User: My starting design is this nanobody: AVQLQASGGGFVQPGGSLRLSCAASGFRSGLYDMNWFRQAPGKEREFVSEIGPFLDTTYYADSVKGRFTISRDNSKNTVYLQMNSLRAEDTATYYCAKGRPGGLYGGEIDYWGQGTQVTVSS
Its target is a putative Fis-like DNA-binding protein: MNSTDLPACINAKLEHYFSQLKGEKATGVHKMVMNEGESITLKFVLDKVGQNQSEAARILGMNRGTLKKKIELYKL

Here is the predicted structure of the unmutated complex.
Amino acid sequence: MNSTDLPACINAKLEHYFSQLKGEKATGVHKMVMNEGESITLKFVLDKVGQNQSEAARILGMNRGTLKKKIELYKL
Amino acid sequence: AVQLQASGGGFVQPGGSLRLSCAASGFRSGLYDMNWFRQAPGKEREFVSEIGPFLDTTYYADSVKGRFTISRDNSKNTVYLQMNSLRAEDTATYYCAKGRPGGLYGGEIDYWGQGTQVTVSS
């Protein structure tokens, strides 16, 4: 998949999600998008710093305790 | 009613491959985090893999990274686990599971399916 136009990619993925509903109500869309985007970002930064959580937290602008909880949440 | 039917288990030699299927009914699985777990006799159920509903982001336990691949086919309402380079320690009952609505912070399981047995032995 071509990802050089991030806004277009996000819109296409959301259109696909809504197309699948078939009578179910859309719910949790904000968190769905933010969870996957956040998990990708955290994984990238952790890989870049060799899993050094203190350095990753600094780069992410995130409290170290918060980062630790998110690592457990996303199974990173 | 929500139902998750796992299938595709069986007996295989070390180094072999199996593909598990989890057919969902009563809900649209593409809207949720879908999971595989496994439980060996005398052990606790452990996480194997997860696929997210928005970007199909995949997650794996360290013990299976590089050997197992989770995927989904929303047109068939089905999730798959391709298991390659199987080892004796992969012997377990494998369960698929539905995450809570909204897919939020992904860890909570809303419904557990029935398992399928995988046995890796020479």
């Amino acid at each position: 998949m071509n990802s050089t136009d991030l806004p277009a990619c996000i819109n296409a993925k959301l259109e696909h999600y809504f197309s699948q509903l078939k009578g179910e109500k859309a719910t949790g869309v904000h968190k769905m998008v933010m969870n996957e985007g956040e998990s990708i970002t955290l994984k990238f930064v952790l890989d870049k710093v060799g899993q050094n959580q203190s350095e990753a937290a600094r780069i992410l602008g995130m409290n170290r305790g918060t980062l630790k909880k998110k690592i457990e949440l996303y199974k990173l | 009613a929500v139902q998750l039917q796992a299938s595709g288990g069986g007996f295989v030699q070390p180094g072999g491959s199996l593909r598990l299927s989890c057919a969902a009914s009563g809900f649209r699985s593409g809207l949720y985090d879908m999971n595989w777990f496994r439980q060996a006799p005398g052990k606790e159920r452990e996480f194997v893999s997860e696929i997210g509903p928005f970007l199909d982001t995949t997650y794996y336990a360290d013990s299976v990274k590089g050997r197992f691949t989770i995927s989904r086919d929303n047109s068939k309402n089905t999730v798959y686990l391709q298991m390659n380079s199987l080892r004796a320690e992969d012997t377990a009952t494998y369960y698929c599971a539905k995450g809570r609505p909204g897919g939020l912070y992904g860890g909570e399981i809303d419904y557990w399916g029935q398992g399928t047995q995988v046995t890796v032995s020479s």
How does the design sit?

Reply: All structures and binding effects here come from prediction, not laboratory measurement. Numbering runs sequentially along each chain, without an antibody scheme.

The binder's CDR2 lies against the target's helices, with Phe54 touching target Lys13, Leu14, Met32 and Val33 while the loop hydrogen-bonds to target Glu36. CDR1 meets the target between Tyr17 and Glu24, and CDR3 reaches target Leu73. This is the first working design, against which variants are compared.

User: How would binding shift with arginine 28 to tyrosine and tyrosine 105 to phenylalanine?

Reply: It is predicted to stay about the same. Binder residue 28 loses hydrogen bonds to target Gln20 and Glu24 but still touches Lys22. Residue 105 keeps target Leu73 and adds Tyr74. Losses and gains may cancel, and neither mutation is kept.

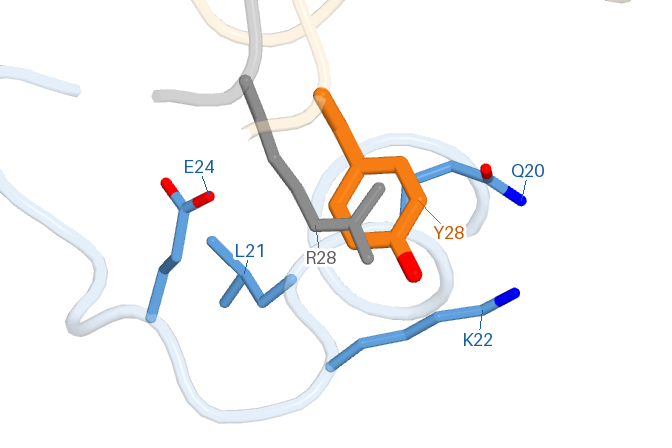
Arginine 28 to tyrosine near target Gln20, Lys22 and Glu24, with the old side chain gray, the new orange and target residues blue. These views use one predicted model apiece and draw its polar contacts as dashes; some don't hold up in repeat predictions, and the text doesn't count them.

User: Does glycine 30 to aspartate reduce the binder's hold?

Reply: No, the predicted hold is essentially unaffected, so glycine stays. Aspartate adds a hydrogen bond to target His16, but some contacts with target Glu24 and Lys13 disappear, perhaps offsetting it.

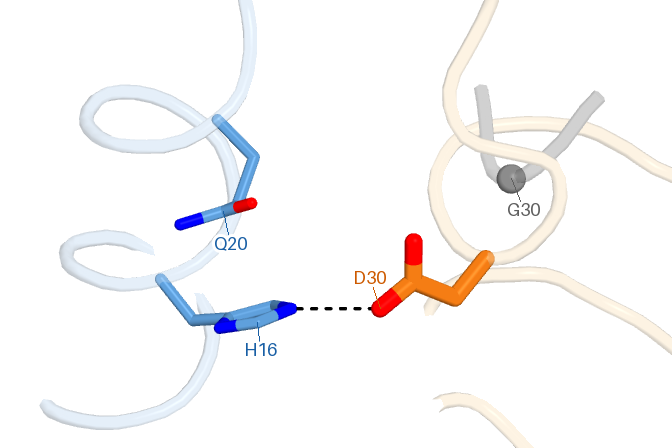
Glycine 30 to aspartate, with target His16 and Gln20.

User: Does proline 53 to alanine favour binding or disfavour it?

Reply: Neither, the prediction suggests. Alanine still touches target Met32, and its backbone NH, which proline lacks, can bond to target Glu36. However, binder Asp33 now lies near that like-charged glutamate. Proline stays.

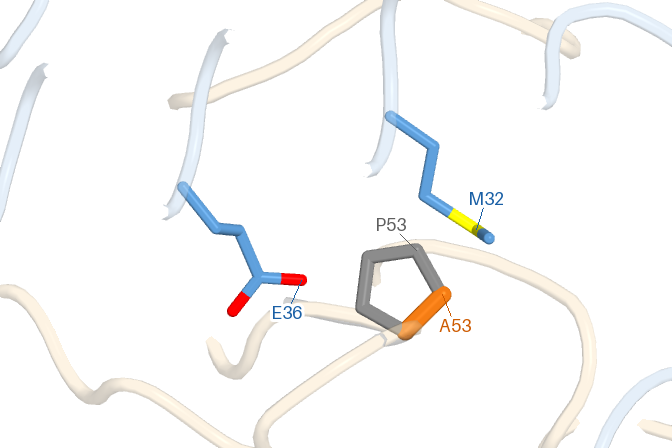
Proline 53 to alanine, with target Met32 and Glu36.

User: What shift follows phenylalanine 54 to isoleucine with tyrosine 105 to leucine?

Reply: Little or none is predicted, and neither is adopted. Isoleucine keeps target Leu14, Met32 and Val33, trading Lys13 for Tyr17 and Val29, so this hydrophobic patch may not require a ring. Residue 105 moves from target Leu73 to Tyr74.

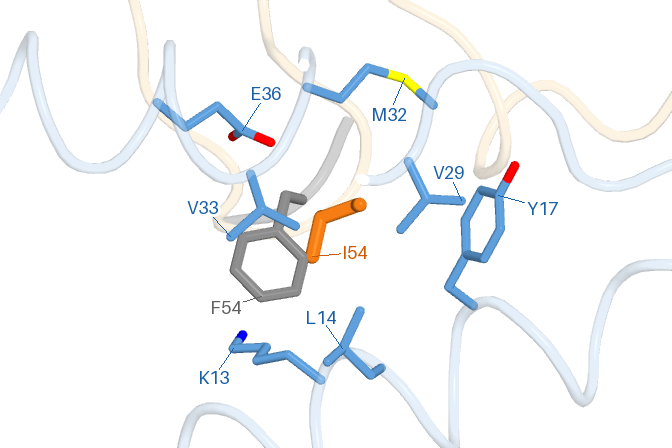
Phenylalanine 54 to isoleucine among target Leu14, Tyr17, Val29, Met32 and Val33.

User: Does aspartate 33 to asparagine loosen the hold?

Reply: No, the modelled hold becomes firmer, and this variant becomes the working design. Neither residue contacts the target steadily, though binder Pro101 now meets target Thr27. Removing a negative charge in the vicinity of target Glu36 may ease repulsion.

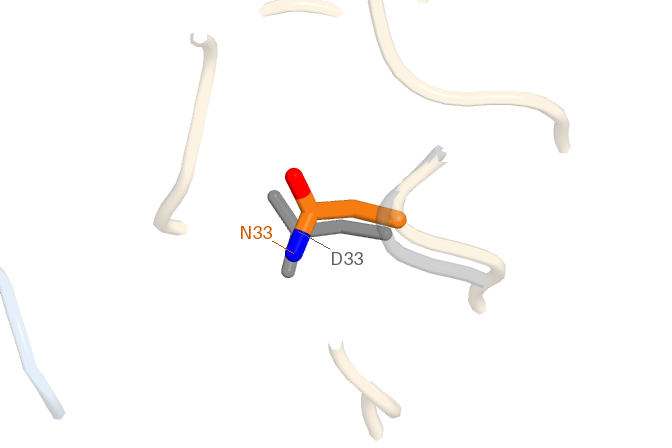
Aspartate 33 to asparagine, with no target residue close enough to draw.

User: Is tyrosine 105 to proline favourable or unfavourable?

Reply: Favourable in the prediction, so it is carried forward. Packing shifts from target Leu73 to Tyr74, and binder Lys65 gains a hydrogen bond to target Lys75's backbone. Phenylalanine and leucine also reach Tyr74 in paired variants without a gain, so proline's stiffening of CDR3 may be what matters.

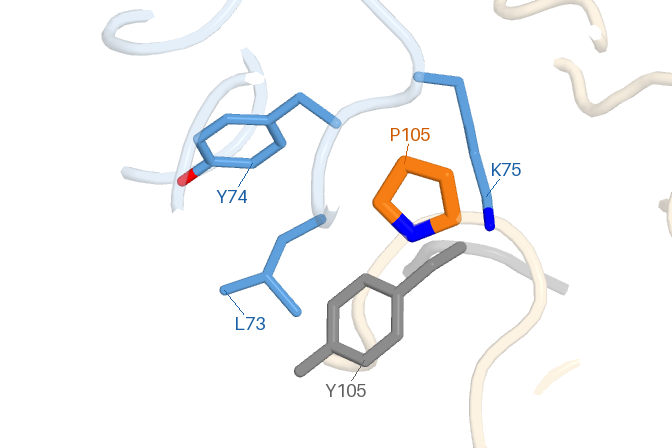
Tyrosine 105 to proline beside target Leu73, Tyr74 and Lys75.

User: How would binding respond to arginine 28 to leucine plus leucine 31 to aspartate?

Reply: It is expected to weaken, so both are dropped. Residue 28 loses its hydrogen bonds, and Asp31 only grazes target Tyr17, Gln20 and Leu21, where leucine nestles. Since the Tyr28 variant tolerates losing those bonds, a charge on this largely nonpolar patch is the likelier cause.

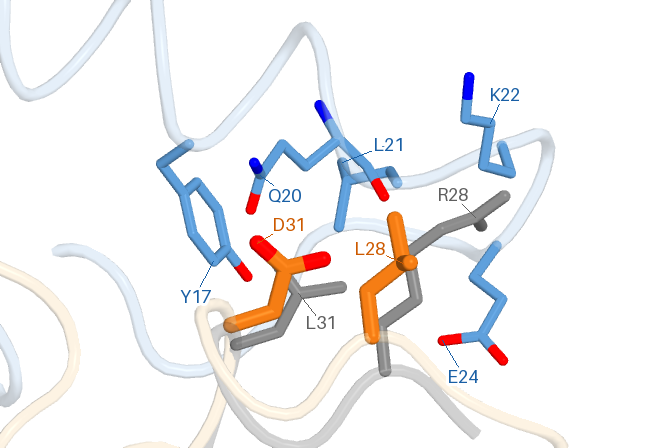
Arginine 28 to leucine and leucine 31 to aspartate, with target Tyr17, Gln20 and Leu21.

User: Does leucine 104 to threonine weaken the grip?

Reply: No, the computed grip is much the same. The smaller threonine keeps target Leu73 but loses Tyr74, while binder Pro105 picks up target Lys75, possibly compensating. Leucine remains.

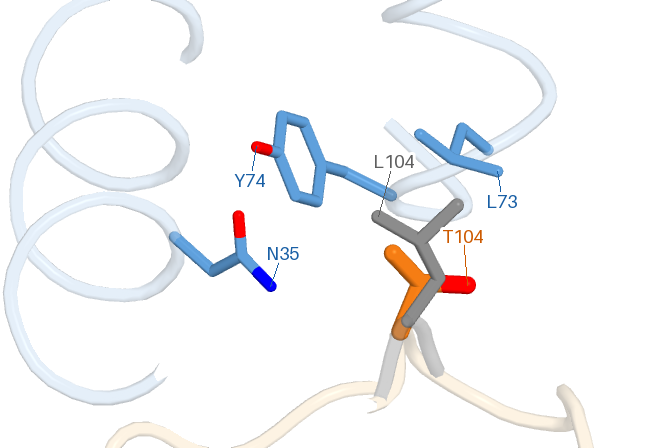
Leucine 104 to threonine, with target Asn35, Leu73 and Tyr74.

User: Do glycine 52 to proline and threonine 57 to asparagine together help or hinder binding?

Reply: They are predicted to hinder it and are not kept. Proline presses against target Glu36, which glycine hardly reaches, and asparagine rests on target Ile40. Binder residues 56 and 57 lose their hydrogen bonds to Glu36, plausibly leaving its charge less well satisfied.

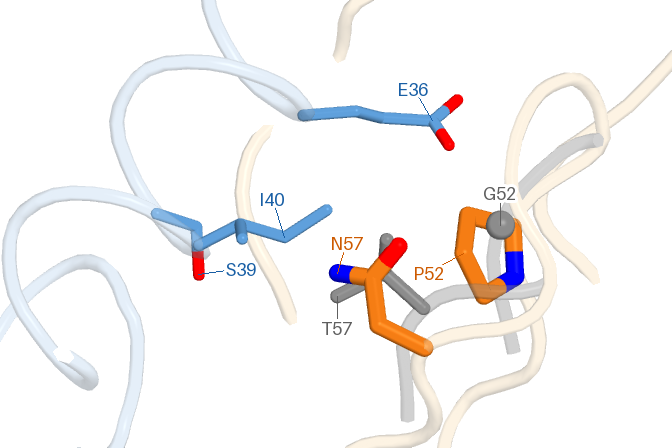
Glycine 52 to proline and threonine 57 to asparagine, with target Glu36, Ser39 and Ile40.

User: How would binding change with glycine 52 to leucine and leucine 104 to aspartate?

Reply: It weakens in the prediction, so the working design stands. Leu52 puts bulk against target Glu36, while Asp104 exchanges packing on target Tyr74 for a salt bridge with target Lys31. Either crowding or lost hydrophobic contact could outweigh the new charge pair.

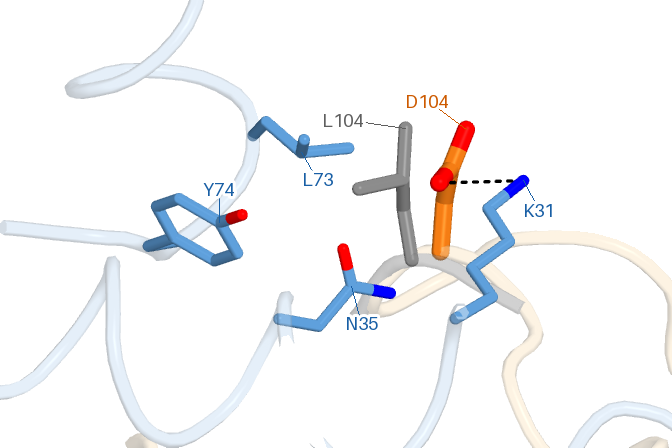
Leucine 104 to aspartate, with target Lys31, Leu73 and Tyr74.

User: Does glycine 52 to proline alone reduce the hold?

Reply: Yes, the predicted hold is reduced, and glycine stays. Proline again meets target Glu36, and binder Asp56 and Thr57 lose their bonds to it even with threonine retained. All the substitutions here fit the idea that glycine leaves room for that glutamate.

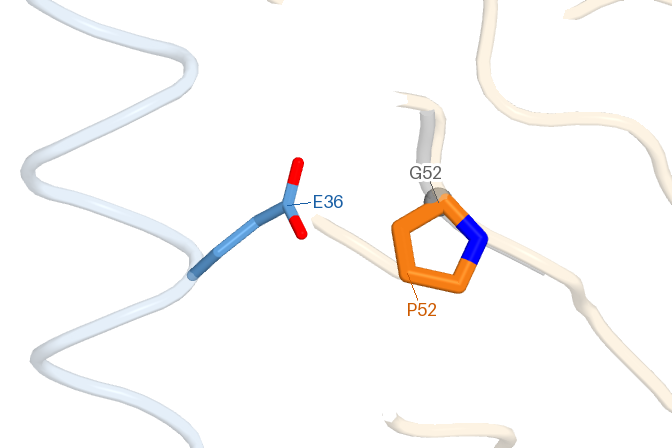
Glycine 52 to proline beside target Glu36.

User: Does glycine 103 to serine favour binding or disfavour it?

Reply: It favours predicted binding and joins the working design. Both residues merely brush target Asn35, so the contacts don't explain the gain. Serine might limit the loop's flexibility.

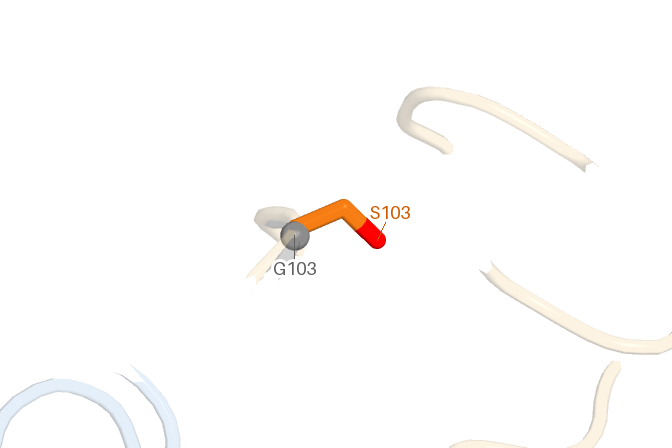
Glycine 103 to serine, with no target residue near enough to draw.

User: Where would arginine 28 to methionine take binding?

Reply: It is expected to stay level. Methionine gives up hydrogen bonds to target Gln20 and Glu24 but also removes a positive charge beside target Lys22, which may balance out. Arginine is retained.

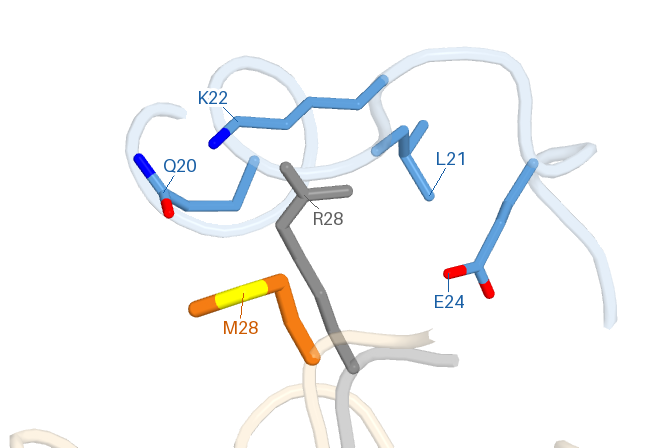
Arginine 28 to methionine, with target Gln20, Lys22 and Glu24.

User: Does serine 29 to phenylalanine with proline 53 to alanine lessen the hold?

Reply: Yes, the modelled hold lessens, and both are set aside. Residue 29 has no stable target contact either way. Ala53 bonds to target Glu36 but loses Met32, and packing on target Gln20 and Thr27 is reduced elsewhere. Alanine alone is neutral in the starting design, but the background now differs, so blame is uncertain.

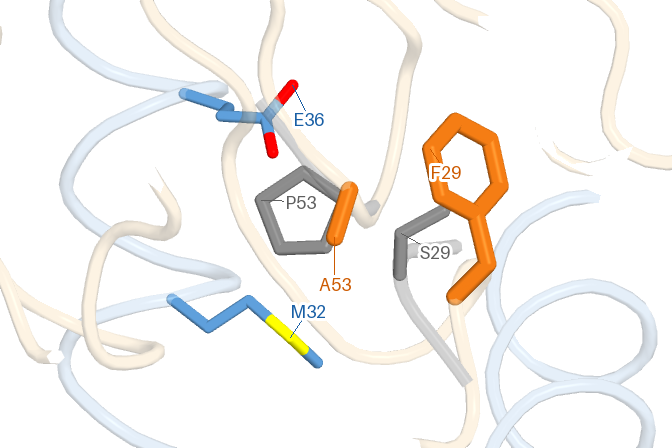
Serine 29 to phenylalanine and proline 53 to alanine, with target Met32 and Glu36.

User: Do glycine 30 to aspartate and leucine 55 to valine work for binding or against it?

Reply: For it, by prediction, and both enter the working design. Asp30 hydrogen-bonds to target His16, while the shorter Val55 releases target Lys13 and keeps Glu36. Binder Arg28 loses target Gln20 but escapes the like charge of Lys22. Asp30 alone is neutral earlier and Val55 is not tried alone, so the credit goes to the pair.

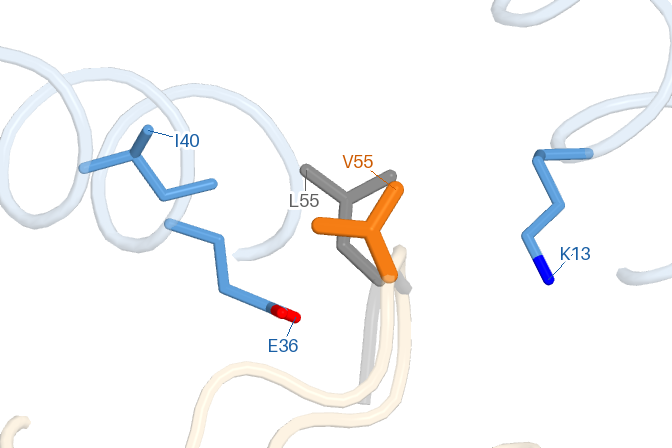
Leucine 55 to valine, with target Lys13, Glu36 and Ile40.

User: How would binding shift with glycine 102 to tyrosine?

Reply: It is predicted to weaken greatly, so glycine remains. Tyrosine lies against target Gly28 and Lys31, but glycine's backbone hydrogen bond to target Asn35 is lost. The ring probably prevents the loop's close approach.

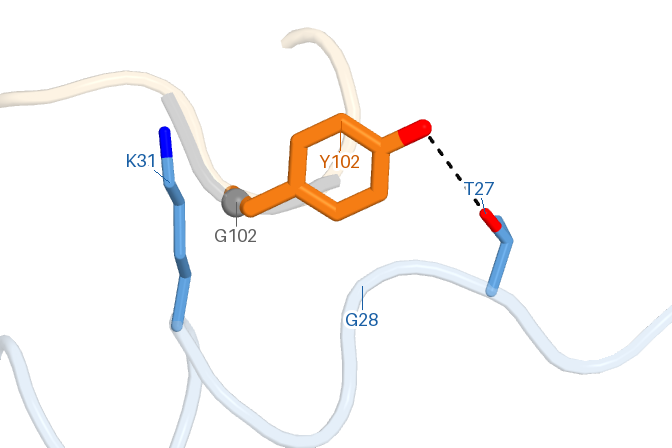
Glycine 102 to tyrosine, with target Thr27, Gly28 and Lys31.

User: Does aspartate 56 to glutamate reduce the hold?

Reply: No, the computed hold is about equal, and aspartate stays. Both bond to target Glu36 through the backbone, which may be why side-chain length matters little.

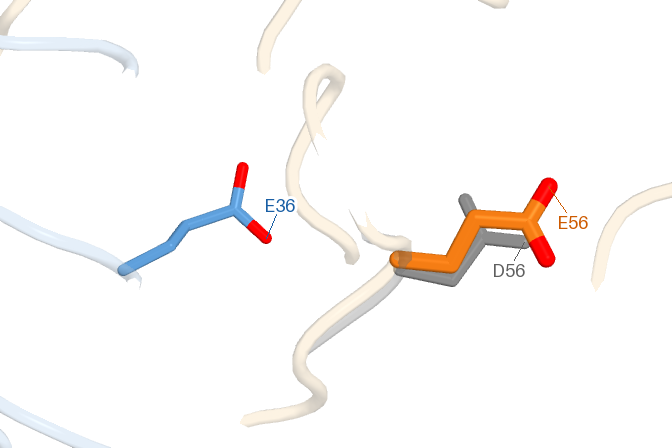
Aspartate 56 to glutamate beside target Glu36.

User: Which design comes out best overall?

Reply: The one carrying Asp30, Asn33, Val55, Ser103 and Pro105: AVQLQASGGGFVQPGGSLRLSCAASGFRSDLYNMNWFRQAPGKEREFVSEIGPFVDTTYYADSVKGRFTISRDNSKNTVYLQMNSLRAEDTATYYCAKGRPGSLPGGEIDYWGQGTQVTVSS
It is predicted to bind far better than the start, with a confidently modelled interface.

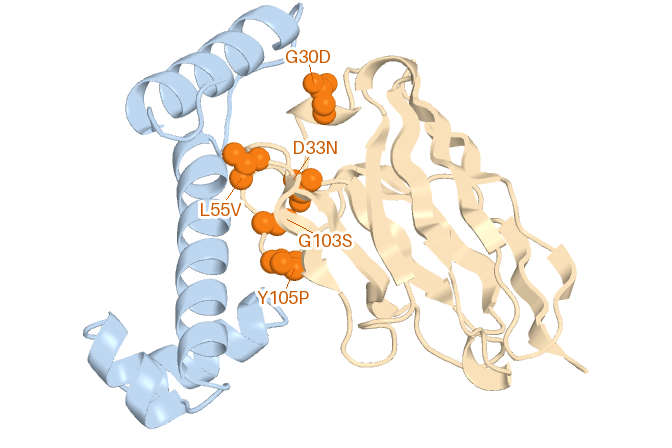
The final complex, target pale blue and binder pale orange, with side chains that differ from the start as orange spheres.

User: What does this target want from a binder?

Reply: The predictions favour a CDR2 that surrounds target Glu36 with backbone hydrogen bonds from residues 54 to 57 and the Thr57 hydroxyl, with Gly52 leaving room. They favour hydrophobic side chains at binder 54, against target Leu14, Met32 and Val33, and at binder 31, against target Tyr17 and Leu21. Neutral asparagine is preferred at binder 33, as is Asp30 paired with Val55.

In CDR3, they favour Gly102 bonding to target Asn35, serine at 103, and Leu104 and Pro105 lying along target Leu73 to Lys75. Binder positions 28 and 56 appear more tolerant. The predictions argue against bulk at 102 above all, against replacing Gly52, and probably against a negative charge at 31.